Target, an XRE family transcriptional regulator from Chitinophaga: MNIGKAIQTLRTKKNITQKELAEKIGITQTGLSYIETGVKHPSENSLEKIANALGSSVAFIKLASLDLDKDVPQDKRAEFDELFPDFVATMQRLLIN

Starting minibinder: MDELYEIFNVKTIIRFLKFFIRLEKEGYANEFDEELLYSLAKDLVKYMDEHDDDADEEVVEFEKLLDKKKKIDAEKIAKFVKKLIEKFEQ

Both structures and binding changes are computed rather than measured, with a model judging each predicted interface.

## Design 1

L4Q/R15Y/F32H/S39N ranks far worse than the starting design, which remains the running best. The variant cannot be placed reliably, so only the old contacts are known. Binder L4 rests on target F60, R15 on target F84, and F32 on a patch including target K62, S65 and L66, while S39 hydrogen-bonds to target K62. Making two hydrophobic side chains polar may be costly, but no single replacement can be blamed.

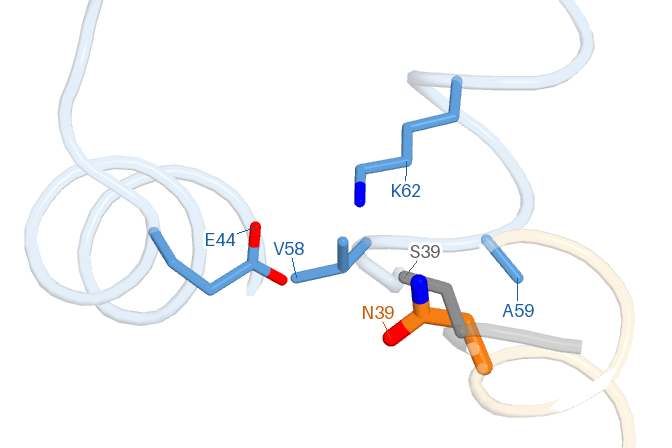
Binder S39N, with the old side chain gray, the new one orange, and target E44, V58, A59 and K62 blue. These views use one predicted model apiece and draw its polar contacts as dashes; the text goes by what most predictions agree on, which may be fewer bonds.

## Design 2

With I7Y/R15K, predicted binding is weaker. In binder helix 1, Y7 keeps the contact with target L94 and also reaches T90. In helix 2, K15 lies against target F84 just as the arginine does. These contacts do not explain the drop, and neither replacement is kept.

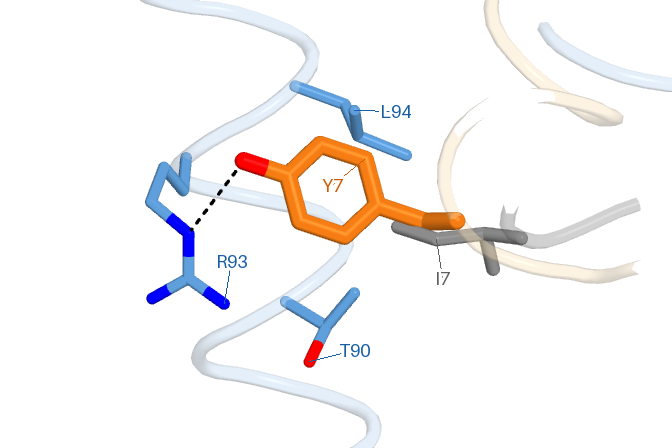
Binder I7Y beside target T90, R93 and L94.

## Design 3

F19W/Y28V ranks about level with the running best and is not adopted. In binder helix 2, W19 retains target K76, E79 and F80, trading V72 for L83 and F84. Binder loop residue V28 still touches target P73. The largely hydrophobic patch around position 19 seems to have room for a bigger aromatic ring.

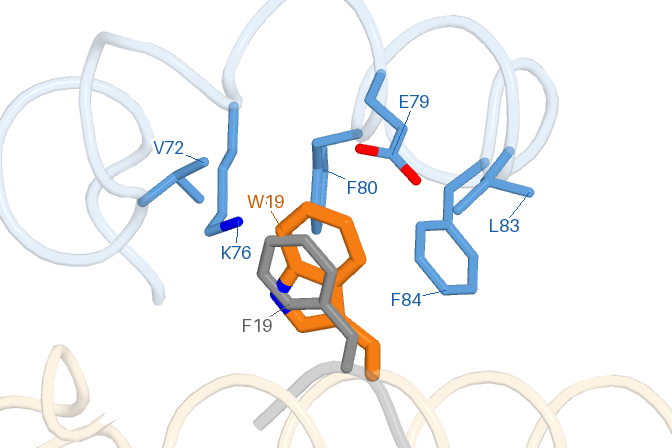
Binder F19W among target V72, K76, E79, F80, L83 and F84.

## Design 4

R22Q/D43Q is predicted to weaken binding greatly. In binder helix 2, Q22 escapes the nearby positive charge of target K76 but gives up the salt bridge to target E79. In helix 3, D43 hydrogen-bonds to target S57 and sits against A59, whereas Q43 only grazes them. Losing these polar links probably outweighs any relief from repulsion.

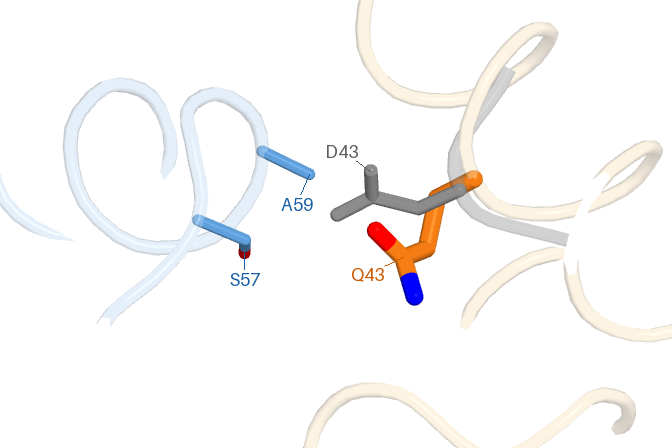
Binder D43Q near target S57 and A59.

## Design 5

Predicted binding is much weaker for M1H/F19I/Y28I/K42N, and no dependable binding mode emerges. In the running best, binder M1 is peripheral, F19 nestles among target V72, K76, E79 and F80, Y28 leans on target P73, and K42 pairs with target E48. Removing the ring at 19 and the charge at 42 are plausible causes.

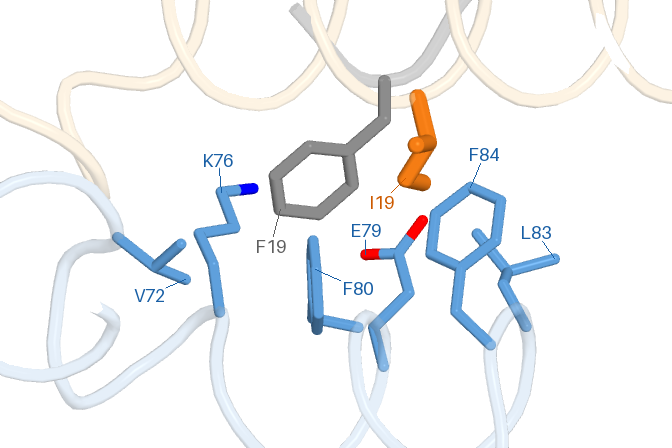
Binder F19I, with the variant laid onto the earlier design's pose, near target V72, K76, E79 and F80.

## Design 6

L4V/F8L/Y28R/D33I ranks better and becomes the running best, with all four replacements carried forward. Binder V4 keeps target F60 and adds S56. In the loop after helix 1, L8 keeps target L63 and exchanges M91 for A59 and F60.

Binder R28 stays on target P73 and forms a salt bridge with D75, despite lying near K76. In binder helix 3, I33 touches target D71 without the like-charge repulsion of aspartate. A better charge match to this acidic stretch may contribute, though the four effects cannot be separated.

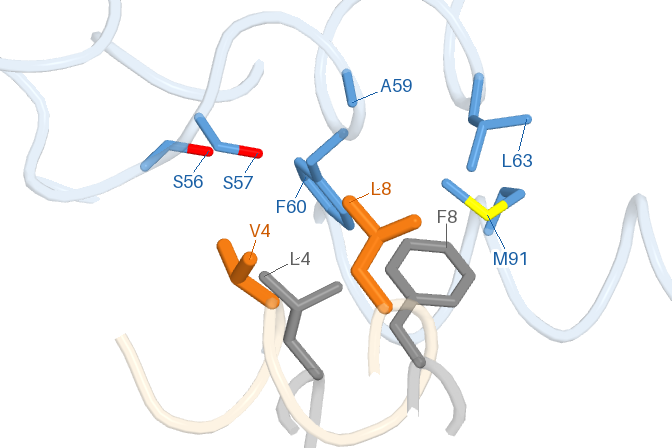
Binder F8L and L4V with target S56, A59, F60, L63 and M91.

## Design 7

I33A/L36F ranks far below the new running best. Both sit in binder helix 3. A33 no longer reaches target D71, while F36 meets target K62 and L63 as the leucine does. Binder I7 and L8 both come off target F60, suggesting that the bulkier ring, the shortened side chain or both disturb how the binder sits.

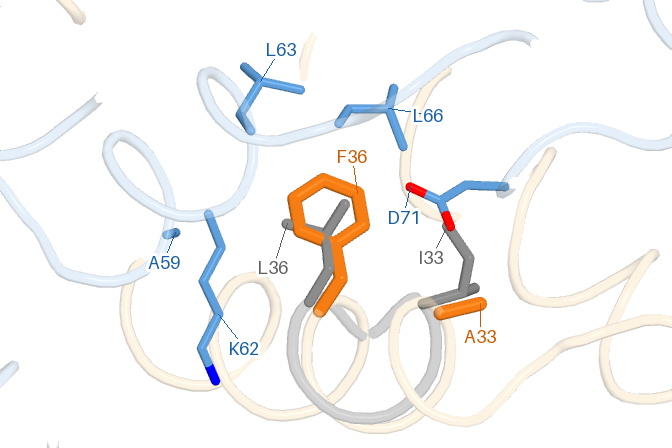
Binder L36F and I33A with target K62, L63, L66 and D71.

## Design 8

V4I/F16L/R22M/N30Q is predicted to weaken binding. Binder I4 keeps target F60 but not S56, and L16 in helix 2 exchanges target F87 for F80. Binder M22 cannot form the salt bridge to target E79, and loop residue Q30 loses the hydrogen bond to target D71. The missing polar links and the missing ring could all contribute.

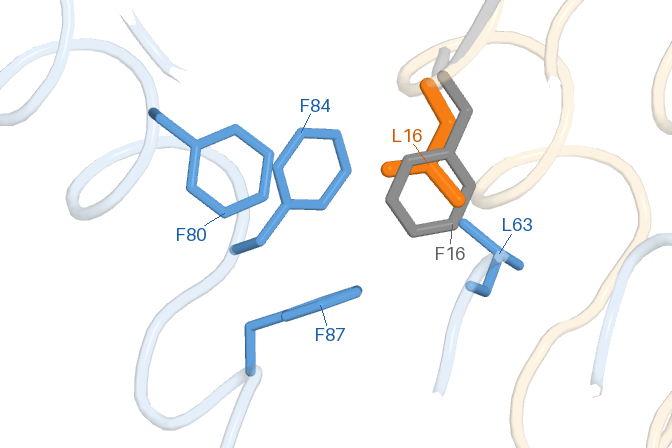
Binder F16L among target L63, F80, F84 and F87.

## Design 9

With V4R/I7Y, predicted binding is stronger, and this design becomes the running best. Binder R4 stretches across target L10, F60 and L94 and hydrogen-bonds to the backbone of G55. Arginine offers a long nonpolar stem and a hydrogen-bonding tip, which may compensate for its closeness to target K13 and K14.

Binder Y7 leaves target F60 and covers T90, M91 and L94. Elsewhere, binder E3 gains a salt bridge to target R93, and F16 reaches target F80. I7Y also appears in design 2, which ranks worse, so the tyrosine does not guarantee a gain.

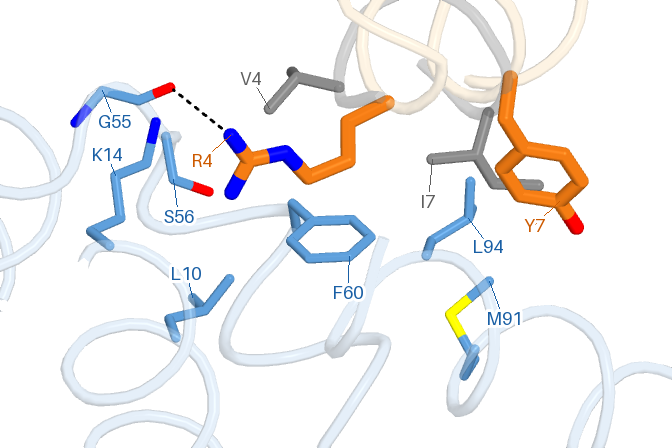
Binder V4R and I7Y with target L10, K14, G55, F60, M91 and L94.

## Design 10

R4V/F16M ranks worse than this running best. Binder V4 touches target F60 and L94, but misses L10 and cannot hydrogen-bond to G55. Binder M16 holds target L63 and F84 while losing F80 and F87. Both side chains remain at the interface but cover less of it, which likely accounts for the decline.

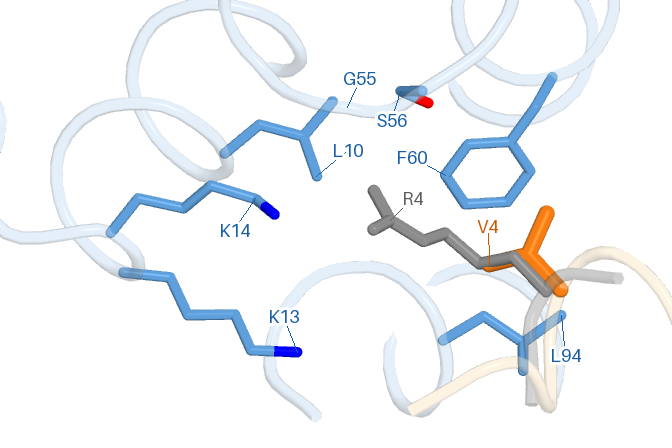
Binder R4V near target L10, G55, F60 and L94.

## Design 11

For L8R/R22Y/E26H/F32T, predicted binding is weaker. Binder R8 swaps hydrophobic contact with target A59, F60 and L63 for a hydrogen bond to the G55 backbone. Binder Y22 hydrogen-bonds to target K76, but the salt bridges from positions 22 and 26 to target E79 and K76 disappear. Binder T32 leaves target K62, S65 and L66 for D71. The whole binder shifts, making the cause hard to localize.

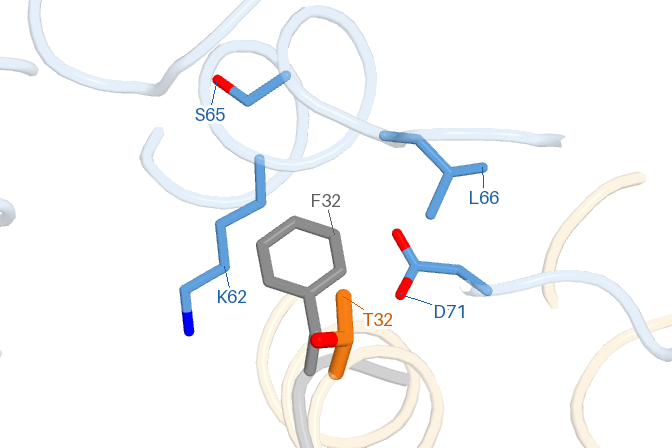
Binder F32T with target K62, S65, L66 and D71.

## Design 12

F16L/F19M/R22T/S39I ranks far worse. Binder L16 loses target F80 and F87, M19 retains only target E79 and F80, and T22 has no salt bridge to E79. Binder I39 still meets target V58 and A59 but lacks the hydroxyl that bonds to K62. The design seems to suffer from thinner hydrophobic packing and lost polar links together.

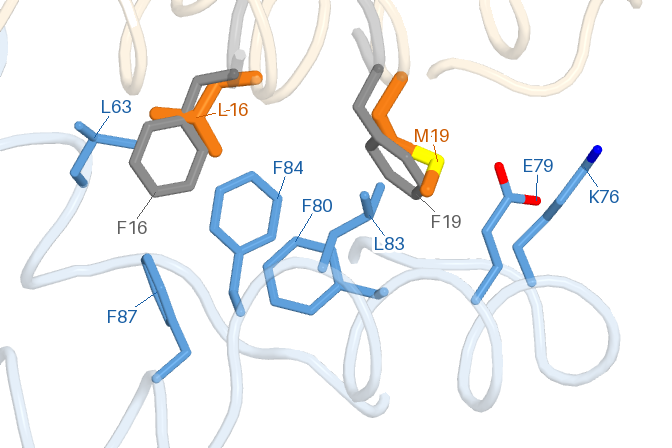
Binder F19M and F16L with target L63, E79, F80, F84 and F87.

## Design 13

E3M/L8F/R22L/N30Q is predicted to weaken binding sharply. Binder M3 and L22 give up the salt bridges to target R93 and E79, respectively, and Q30 drops the hydrogen bond to target D71. Restoring binder F8 keeps target A59 and L63 but loses F60. The nonpolar side chains at 3 and 22 find little to touch, so they apparently offer nothing in return for the lost charges.

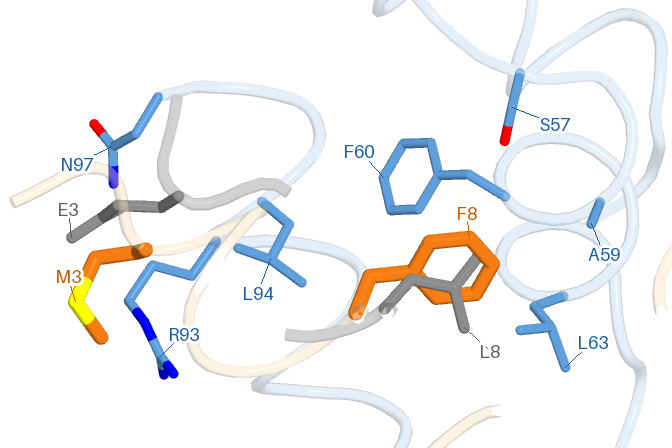
Binder L8F and E3M with target A59, F60, L63 and R93.

## Design 14

E3Y/F19M/F20G/I33V ranks worse. Binder Y3 loses the salt bridge to target R93, and M19 reaches only target F80. Binder V33 preserves the contact with target D71. Binder F20 only skims the target, so G20 removes little direct contact, although glycine could make helix 2 less stable.

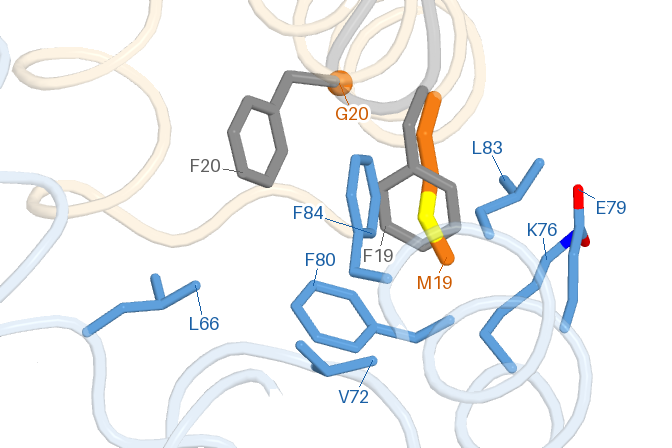
Binder F19M and F20G with target L66, V72, K76, E79, F80 and F84.

## Design 15

Predicted binding is far weaker with F16L/L36F. Binder L16 keeps the same target neighbors as the phenylalanine, and F36 keeps target L63 while moving from K62 to A59. These local contacts hardly explain so large a drop. Farther away, binder E3 loses target R93 and R4 loses target F60. As in design 7, a ring at 36 accompanies losses around helix 1, perhaps because it alters the binder's seating.

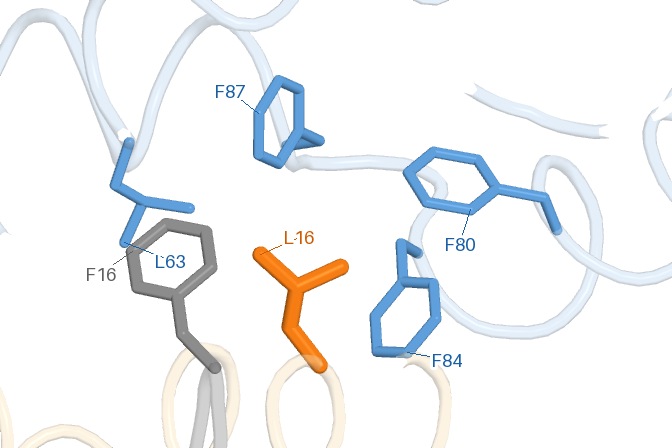
Binder F16L, with the old binder laid onto the new pose, among target L63, F80, F84 and F87.

## Design 16

R4E/F32N/L40I/K42R ranks much worse. Binder E4 merely brushes target L94, giving up the arginine's packing and hydrogen bond. In binder helix 3, N32 hydrogen-bonds to target D71 but vacates the K62, S65 and L66 patch. Binder I40 and R42 scarcely reach their target partners, A59 and E48. The new hydrogen bond seems too little to offset such widespread losses.

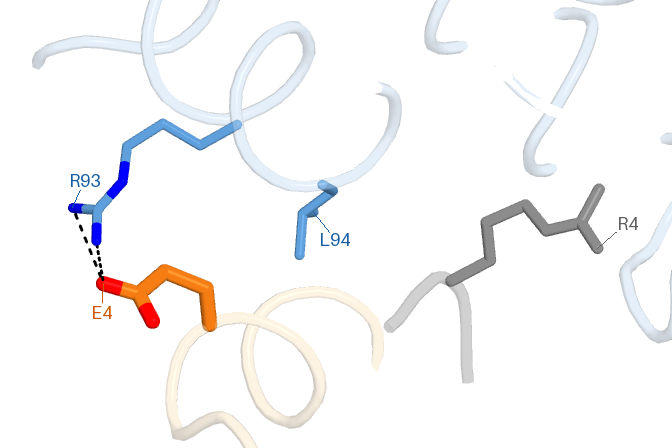
Binder R4E, with the old binder laid onto the new pose, near target R93 and L94.

## Design 17

R4P/Y5L/F16L/F20M is predicted to weaken binding. Binder P4 makes only glancing contact with target S57, and Y7 slips off target T90 and M91, possibly because proline distorts helix 1. Binder L16 loses target F87. Positions 5 and 20 have little or no contact with the target before or after.

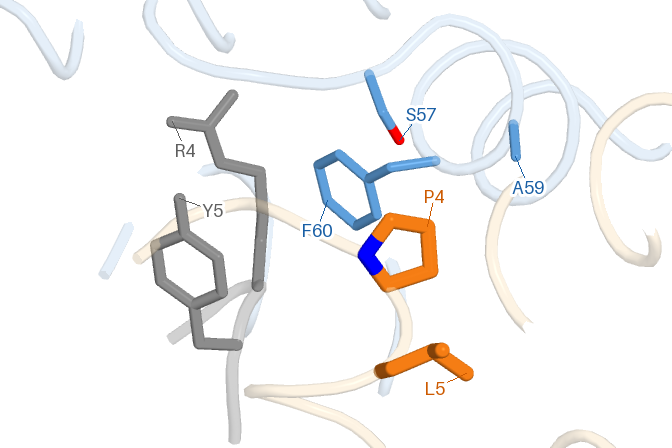
Binder R4P and Y5L, with the old binder laid onto the new pose, near target S57, A59 and F60.

## Design 18

Y7S/L8I/F19A/E35I ranks far worse, and its placement on the target is too uncertain to assign contacts. In the running best, binder Y7 covers target T90, M91 and L94, and F19 spans target residues from V72 to F84. Serine and alanine are probably too small to stand in for these rings. The effects of L8I and of E35I, where the link to target K62 is a backbone hydrogen bond, are unclear.

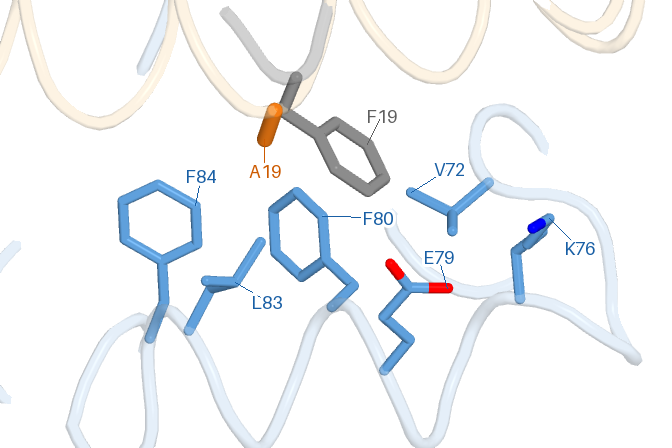
Binder F19A with target V72, K76, E79, F80 and F84.

## Design 19

With F20L/L23V/R28F/I33V, predicted binding is much weaker. Binder L20 makes no lasting contact, V23 keeps target K76 but loses P73, and V33 moves from target D71 to P73. Binder F28 lies against target D75 and K76 but cannot form the salt bridge to D75. Binder E3 and R4 also lose target R93 and F60, respectively, so the disturbance appears to spread across the interface.

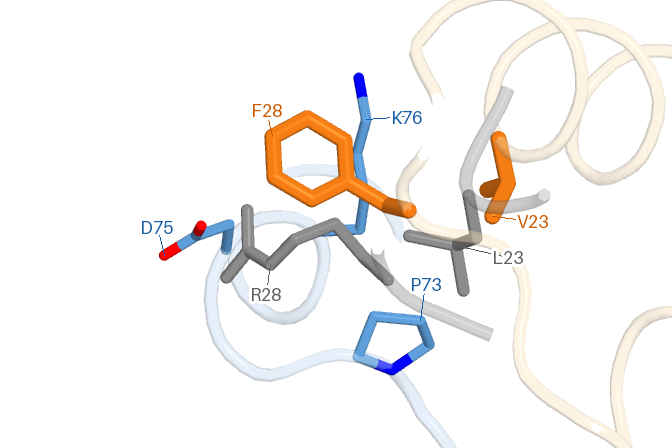
Binder R28F and L23V with target P73, D75 and K76.

## What the predictions favor

Design 9 is the overall best and ranks far better than the start, with a confidently predicted interface. It carries L4R/I7Y/F8L/Y28R/D33I.

Its sequence: MDERYEYLNVKTIIRFLKFFIRLEKEGRANEFIEELLYSLAKDLVKYMDEHDDDADEEVVEFEKLLDKKKKIDAEKIAKFVKKLIEKFEQ

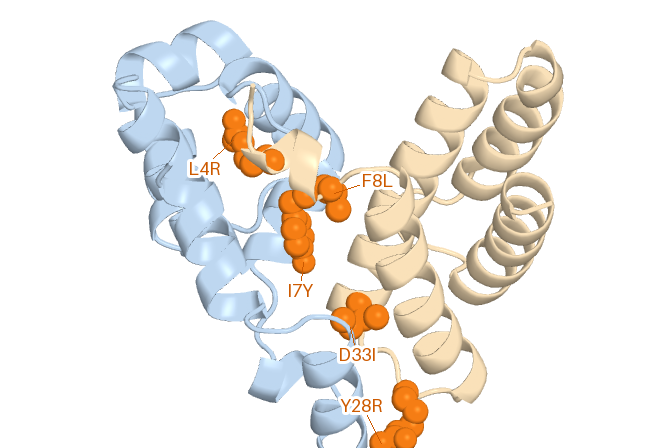
The whole final complex, with the target pale blue, the binder pale orange and side chains that differ from the start as orange spheres.

The predictions favor a hydrophobic center bordered by matched charges and hydrogen bonds. Every design changes several residues, so preferences at single positions are inferences.

In the center, they favor aromatic rings at binder 16 and 19 against the target's F80, F84 and F87 cluster, with tryptophan apparently tolerated at 19. Phenylalanine suits binder 32, against target K62, S65 and L66, and leucine suits 8 and 36, beside target L63. In helix 1, the favored pair is R4, reaching over target F60 to the G55 backbone, and Y7, covering target T90, M91 and L94.

Around the edge, they favor salt bridges from binder E3 to target R93, R22 to E79, E26 to K76, R28 to D75 and K42 to E48. Short hydrogen-bonding side chains fit at binder N30 and S39, facing target D71 and K62, and uncharged I33 fits beside target D71.

The changes to avoid are smaller or nonaromatic side chains at binder 16, 19 and 32, phenylalanine at 36, glutamate or proline at 4, and neutral replacements for the salt-bridging residues, particularly R22.